# Shaping a nanobody against an Enterobacter fimbrial protein

The nanobody covers a patch of neighbouring β-strands and nearby loops on a fimbrial-type adhesion domain-containing protein from Enterobacter. This surface mixes aromatic and aliphatic side chains with polar and charged ones.

Target sequence: MFWIVATVYTGFAFCLPVQAHDGTVYINGKINQRTCTVATDSQALLVKMGNVQRNQFTQVGDSSYYESFTINLENCQGSKQNMSISFEGAPDKSNPSLLALTPDAASATGIGIGIYNQDKTLIPMGKPSSTLTPAQASDTLAFIFFARYVSTVTDVTTGTANASTTFIVNYA

Starting nanobody: QLQLVESGGGLVQAGGSMRLSCAASGSISGYLMGWHRQAPGKQRELVAAIRNDAGAYDDSVKGRFTISRDNTKNTVYLQMNSLKVEDTAVYYCAREDIGPDARRYWGQGTQVTVSS

In silico complex, binder last:
Amino acid sequence: MFWIVATVYTGFAFCLPVQAHDGTVYINGKINQRTCTVATDSQALLVKMGNVQRNQFTQVGDSSYYESFTINLENCQGSKQNMSISFEGAPDKSNPSLLALTPDAASATGIGIGIYNQDKTLIPMGKPSSTLTPAQASDTLAFIFFARYVSTVTDVTTGTANASTTFIVNYA
Amino acid sequence: QLQLVESGGGLVQAGGSMRLSCAASGSISGYLMGWHRQAPGKQRELVAAIRNDAGAYDDSVKGRFTISRDNTKNTVYLQMNSLKVEDTAVYYCAREDIGPDARRYWGQGTQVTVSS
């Protein structure tokens, strides 16, 4: 059995030699423990990564602008335990701390996606974020994160730059 | 080999509604399913995606489009309400595997044309 690959992706990769595509990251998640719930607006998210130019990536570790996203928890029922979020997904083969782009014939090469705490420290794939605790008078908790593209080579190629990841909310 | 077959497209007047279907030849349970669209002269863009019964939407369609699935029929749906001329595109269904060897499968597409 063999794969049928849509040819439309090849056309996009060859048509944009100067600019990386706008990419979208699909993020969904769950809580392993049931003391909070994931707010409806956070159960699945699309993060638009903005318009990104190839000339921004001249050295390994060069990065696009940060794009923020929020994961809201509700109904925490007076929990005072520290919570963190980890992101699961395919790690970038050159830098395993980054999320890999979805494999496709038309995909950009030489970049991955970094996911960051609110203080802009990197959250490696599969590792916990910084912890938060609900405020004493609050039944809610908001995690603010950033995402950006990060080059893993000096000569990034253009193409589609989409990815997906799953988050897991854990108590510390 | 997984096959995805879109149906339900056609011509509709602005303000109207249409439902697209995507029938898969294999399981969709646990996979990220998505609807993408490509307007003439534009790049293909993700419109809506669903995993674990939680849908996410592009801002241009939020509140008007609803993605859903029926795992027993291996089918994903896109309910499109309050259609606008700018929604005119070929709509493609996709299944994305998750994990280190993730791949994406595409359908052939179904044309949606919204007339004013």

All structures and outcomes here are computed predictions, untested by experiment. Residues are numbered sequentially along each chain, not by an antibody scheme.

## 1. G55A and A102P

Q: The binder's Gly55, in CDR2, grazes target Ala44, and its Ala102, in CDR3, grazes target Pro103. Is the candidate with G55A and A102P predicted to bind more tightly than the starting design?

A: Yes, it is predicted to bind more tightly, and both edits carry forward. The pose shifts, and Pro102 rests against target Ala90 and Pro103, while Ala55 still only grazes Ala44. Proline may stiffen CDR3 and offer a nonpolar ring to these loop residues, but neither edit is tested alone.

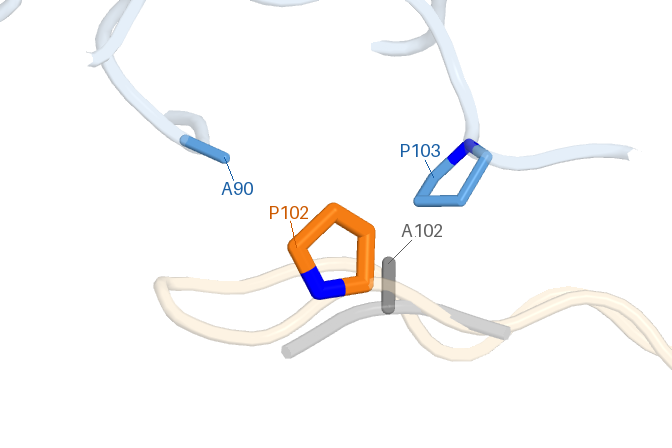
A102P beside target Ala90 and Pro103, with the old side chain gray, the new one orange and target residues blue. These views use one predicted model apiece and draw its polar contacts as dashes; some don't hold up in repeat predictions, and the text doesn't count them.

## 2. D58A and I98Y

Q: The binder's Asp58, in CDR2, forms a salt bridge with target Lys48, and Ile98, in CDR3, lies against target Ser164. Do D58A and I98Y together hurt or help predicted binding?

A: They hurt it. Ala58 has no charge to pair with Lys48 and only brushes target Leu46, while Tyr98 hardly meets Ser164. Either the lost salt bridge or the poorer packing could be responsible.

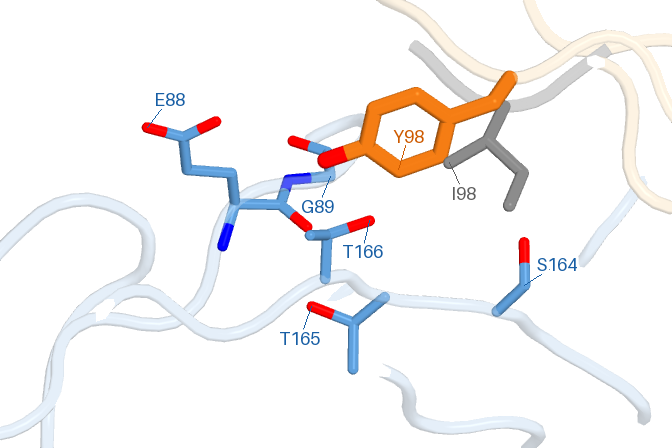
I98Y with target Glu88, Ser164 and Thr166.

## 3. A56F

Q: Ala56, in CDR2, nestles against target Ala44, Leu45 and Leu46. What impact is A56F expected to have on binding?

A: Strongly negative, most likely. The candidate cannot be placed reliably on the target, so its contacts are unknown. A phenyl ring probably cannot fit where a methyl group sits so close to the strand.

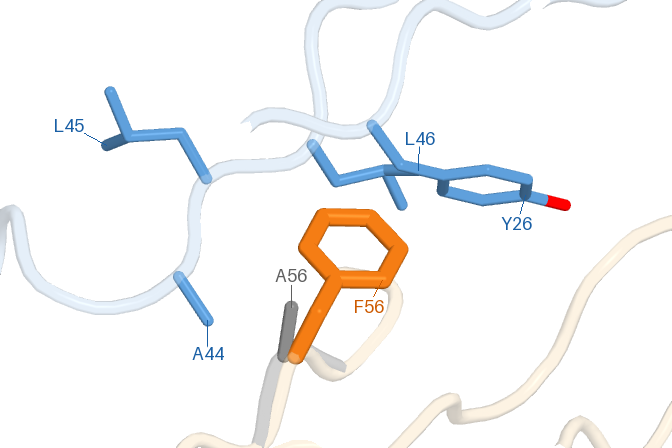
A56F laid onto the earlier design's pose, with target Tyr26, Ala44, Leu45 and Leu46.

## 4. A54S

Q: Ala54, in CDR2, leans on target Gln43. Is modelled binding tighter or looser after A54S?

A: Looser, in the prediction. Ser54 leans on the same residue, so the contacts do not explain the drop. One possibility is that its hydroxyl gives up water without gaining a hydrogen-bond partner.

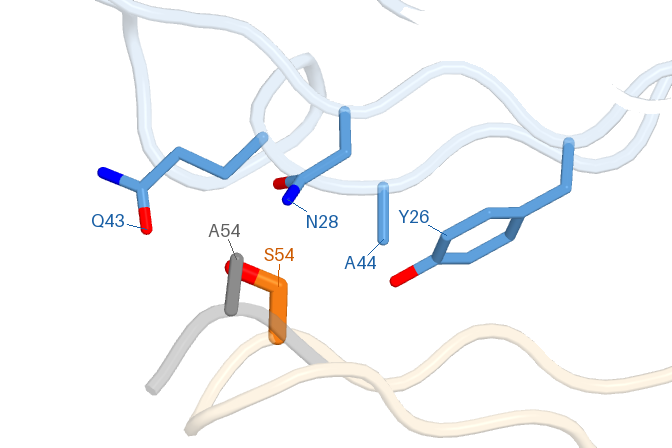
A54S with target Tyr26, Asn28, Gln43 and Ala44.

## 5. R51A

Q: In the best design so far, Arg51 of CDR2 only skims target Asn28 and Thr166. Is the R51A candidate predicted to bind more tightly?

A: No, predicted binding is weaker. Ala51 does settle against target Tyr26, so arginine seems to contribute something that its light contacts do not reveal.

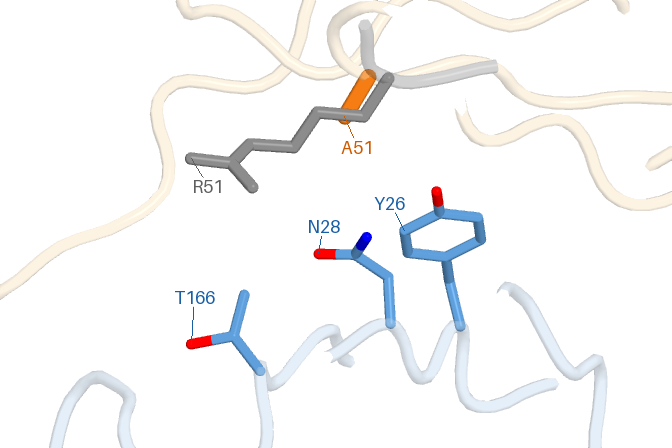
R51A with target Tyr26, Asn28 and Thr166.

## 6. Y57L

Q: Tyr57, in CDR2, makes only glancing contact with target Leu46. Does Y57L hurt or help computed binding?

A: It helps, and Y57L joins the best design so far. Leu57 touches Leu46 just as lightly, leaving the gain unexplained by contacts. A smaller nonpolar side chain may let the surrounding stretch of CDR2 sit more comfortably.

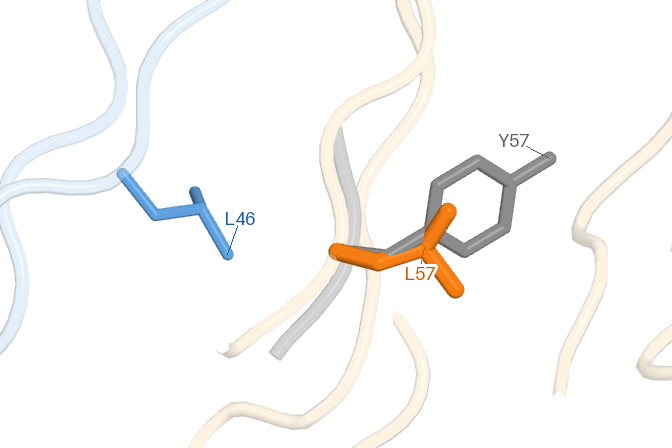
Y57L beside target Leu46.

## 7. R51Q

Q: The binder's Arg51 now lies against target Tyr26 and makes a backbone hydrogen bond to it. How is R51Q expected to affect binding?

A: Negatively, most likely. Gln51 hydrogen-bonds to target Asn28 instead, and the pose shifts. Binder Ile98 gains contact with target Ser164, but framework Glu45 loses its salt bridge to target Lys48. The new contacts apparently do not repay those given up.

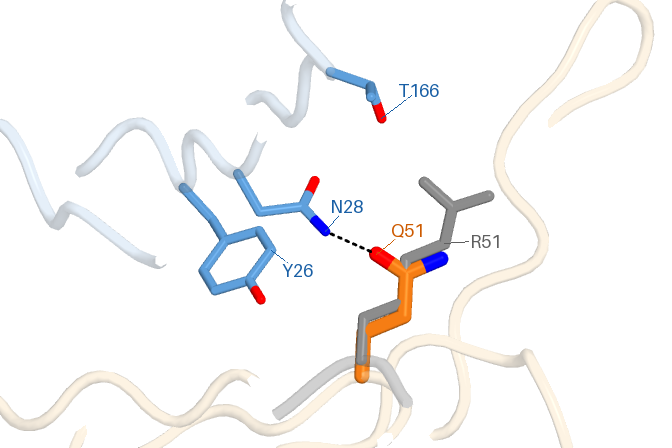
R51Q with target Tyr26, Asn28 and Thr166.

## 8. A49M and P102M

Q: Ala49, in CDR2, rests on target Tyr26, and binder Pro102 on target Ala90 and Pro103. Is predicted binding tighter or looser after A49M and P102M?

A: Looser, as computed. Both methionines keep those partners, Met102 also reaches target Thr102, and binder Arg104 gains a salt bridge to target Asp104. However, the binder loses the Glu45 salt bridge to Lys48, the Ala56 contact with Leu45 and the Trp106 hydrogen bond to Asp104. Extra bulk at either position may disturb the fit elsewhere.

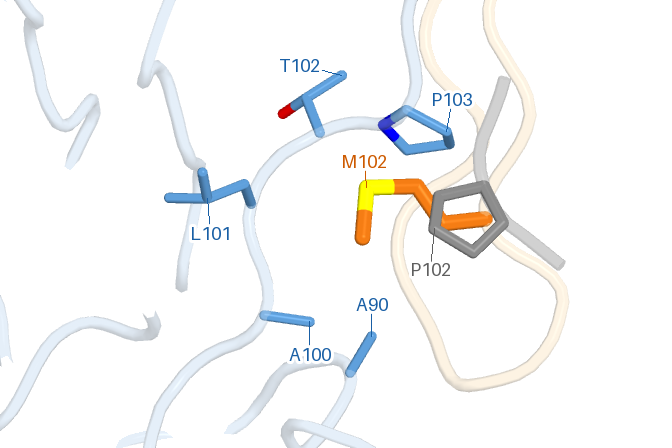
P102M with target Ala90, Thr102 and Pro103.

## 9. R51W

Q: Binder Arg51 meets target Tyr26 through packing and a backbone hydrogen bond. Is the R51W candidate modelled to bind more tightly than the best design so far?

A: No, modelled binding is weaker. Trp51 lies on target Asn28 and Thr166 in a shifted pose. As with glutamine, binder Ile98 gains target Ser164 while binder Glu45 loses target Lys48. The similarity suggests that arginine helps set the binder's orientation in a way that size alone cannot.

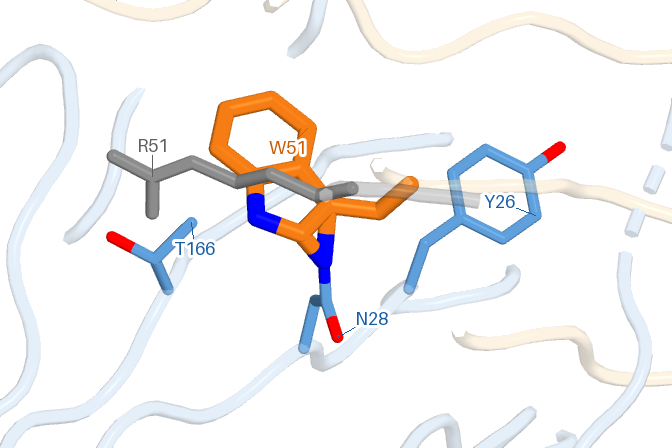
R51W with target Tyr26, Asn28 and Thr166.

## 10. A56V and E96L

Q: Binder Ala56 sits among target Tyr26, Ala44, Leu45 and Leu46. Glu96, in CDR3, lies against target Thr102 and hydrogen-bonds to both Thr102 and Ser164. Do A56V and E96L hurt or help predicted binding?

A: They hurt it badly, and no dependable pose emerges. Branched valine may crowd a tight spot, and leucine's side chain cannot accept hydrogen bonds. The two effects cannot be separated here.

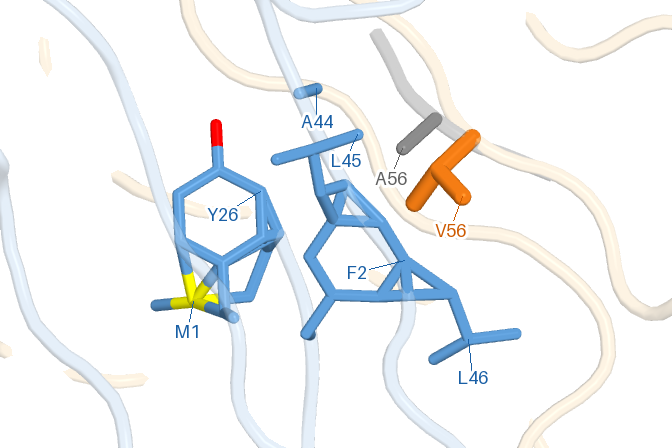
A56V with target Tyr26, Ala44, Leu45 and Leu46.

## 11. E96Y

Q: Binder Glu96 links target Thr102 and Ser164 through hydrogen bonds. What is the expected impact on binding of E96Y alone?

A: Strongly negative, most likely. With no trustworthy pose, there are no new contacts to read. A carboxylate can accept hydrogen bonds from both target hydroxyls, an arrangement that a bulky, neutral tyrosine probably cannot reproduce.

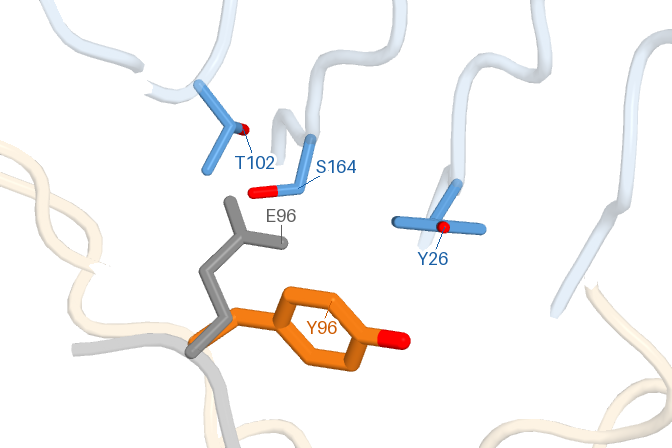
E96Y with target Tyr26, Thr102 and Ser164.

## 12. R51Y and A56S

Q: Binder Arg51 and Ala56 both touch target Tyr26, and Ala56 also meets Ala44, Leu45 and Leu46. Is computed binding tighter or looser after R51Y and A56S?

A: Far looser, in the prediction. Tyr51 lies against target Tyr26 and Asn28 without the backbone hydrogen bond. Ser56 hydrogen-bonds to the Ala44 backbone but lets go of Leu45.

Elsewhere, binder Ala54, Ile98 and Gly99 gain contacts, while the framework loses the Glu45 salt bridge, the packing of its Leu46 on target Thr24 and that of Trp106 on target Asp104. Either edit might unsettle the framework's fit, at a cost that added hydrogen bonds apparently do not cover.

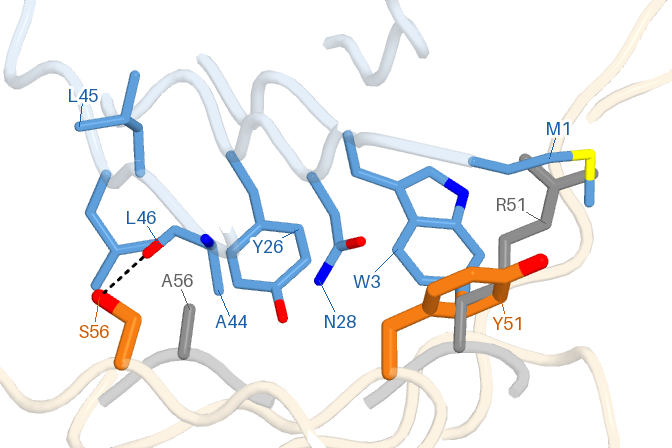
A56S and R51Y with target Tyr26, Asn28, Ala44, Leu45 and Leu46.

## 13. R104L

Q: Arg104, in CDR3, rests against target Thr102. Is the R104L candidate predicted to bind more tightly than the best design so far?

A: Yes, tighter binding is predicted, and the edit is kept. Leu104 lies against both Thr102 and Asp104 of the target. Although a positive charge might seem suited to a nearby aspartate, a compact nonpolar side chain appears to fit this loop better.

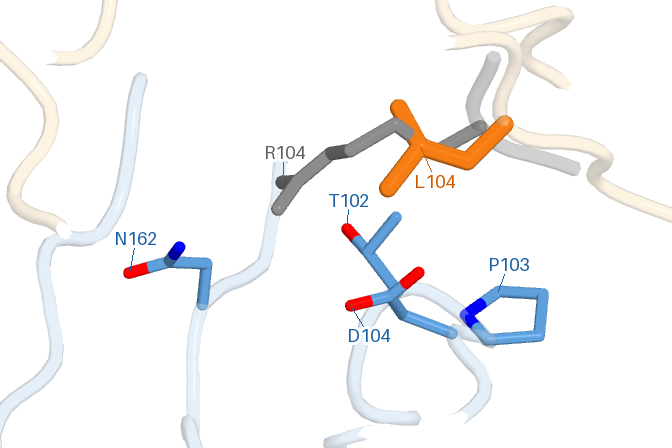
R104L with target Thr102, Pro103, Asp104 and Asn162.

## 14. L57Y and E96D

Q: Binder Leu57 brushes target Leu46, and binder Glu96 hydrogen-bonds to target Thr102 and Ser164. Do L57Y and E96D hurt or help modelled binding?

A: They hurt it greatly. Tyr57 still brushes Leu46, while Asp96 keeps only the hydrogen bond to Thr102. Aspartate is one methylene shorter and probably cannot span both partners. Because L57Y also undoes an earlier gain, E96D cannot take all the blame.

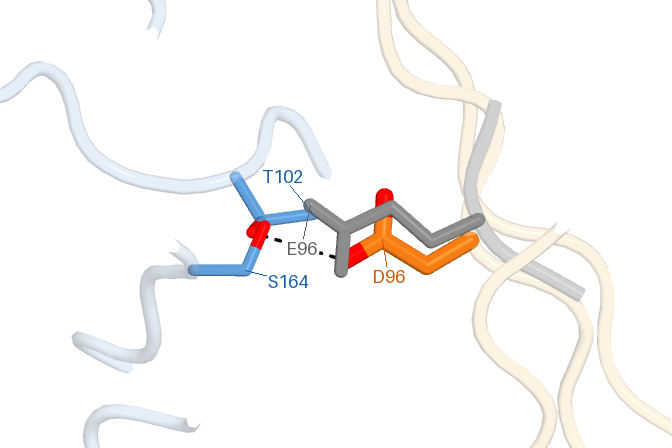
E96D with target Thr102 and Ser164.

## 15. G99L

Q: Gly99, in CDR3, just grazes target Ala90. How is G99L expected to affect binding?

A: Negligibly, most likely, and the edit is not kept. Leu99 finds no lasting partner on the target. Binder Arg51 gains a hydrogen bond to target Asn28, while binder Pro102 and Trp106 lose their packing on Ala90 and Asp104, respectively. These changes may roughly cancel.

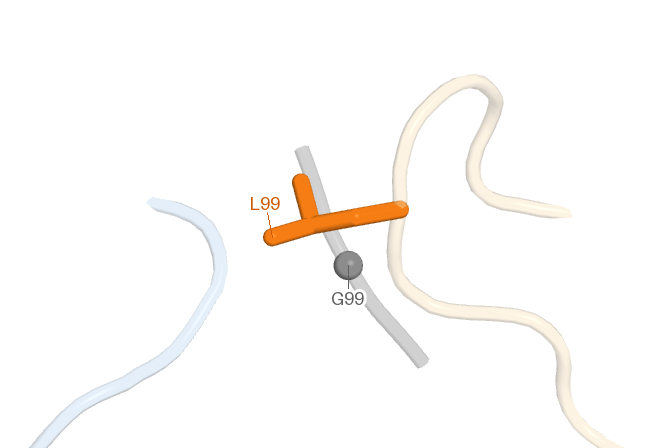
G99L, with no target residue close enough to be drawn.

## What does this target want from a binder?

The best design overall is candidate 13, carrying G55A, Y57L, A102P and R104L. It is predicted to bind far better than the start, with a confidently modelled interface.

Final nanobody: QLQLVESGGGLVQAGGSMRLSCAASGSISGYLMGWHRQAPGKQRELVAAIRNDAAALDDSVKGRFTISRDNTKNTVYLQMNSLKVEDTAVYYCAREDIGPDPRLYWGQGTQVTVSS

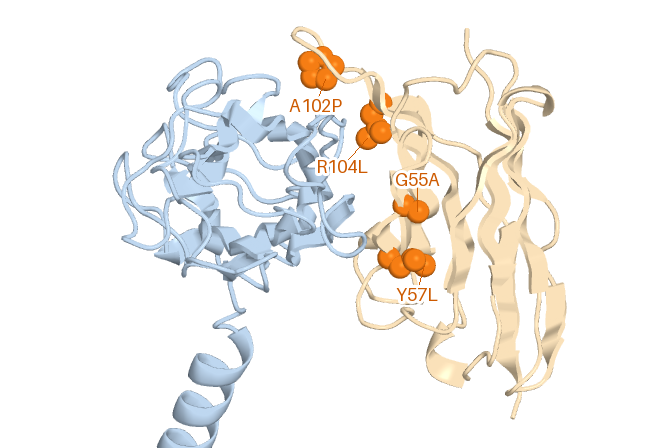
The whole final complex, with the target pale blue, the binder pale orange and side chains that differ from the start as orange spheres.

Along the strands, the predictions favor a close fit around target Tyr26, which meets binder Leu32, Ala49, Arg51, Ala54 and Ala56. They favor alanine at binder positions 54 and 56, arginine at 51 and leucine over tyrosine at 57. Binder Leu46 covers target Thr24 and Leu46, while the binder's acidic Glu45 and Asp58 pair with target Lys48.

Toward the loops, they favor glutamate at binder position 96, long enough to reach target Thr102 and Ser164. Compact nonpolar side chains appear to suit binder positions 102 and 104, although only Leu104 is tested alone. Framework Trp106 adds packing and a hydrogen bond at target Asp104.

The predictions argue most strongly against aromatic bulk at binder positions 56 and 96. They also discourage replacing Arg51, or accepting new local contacts at the expense of the salt bridges to target Lys48.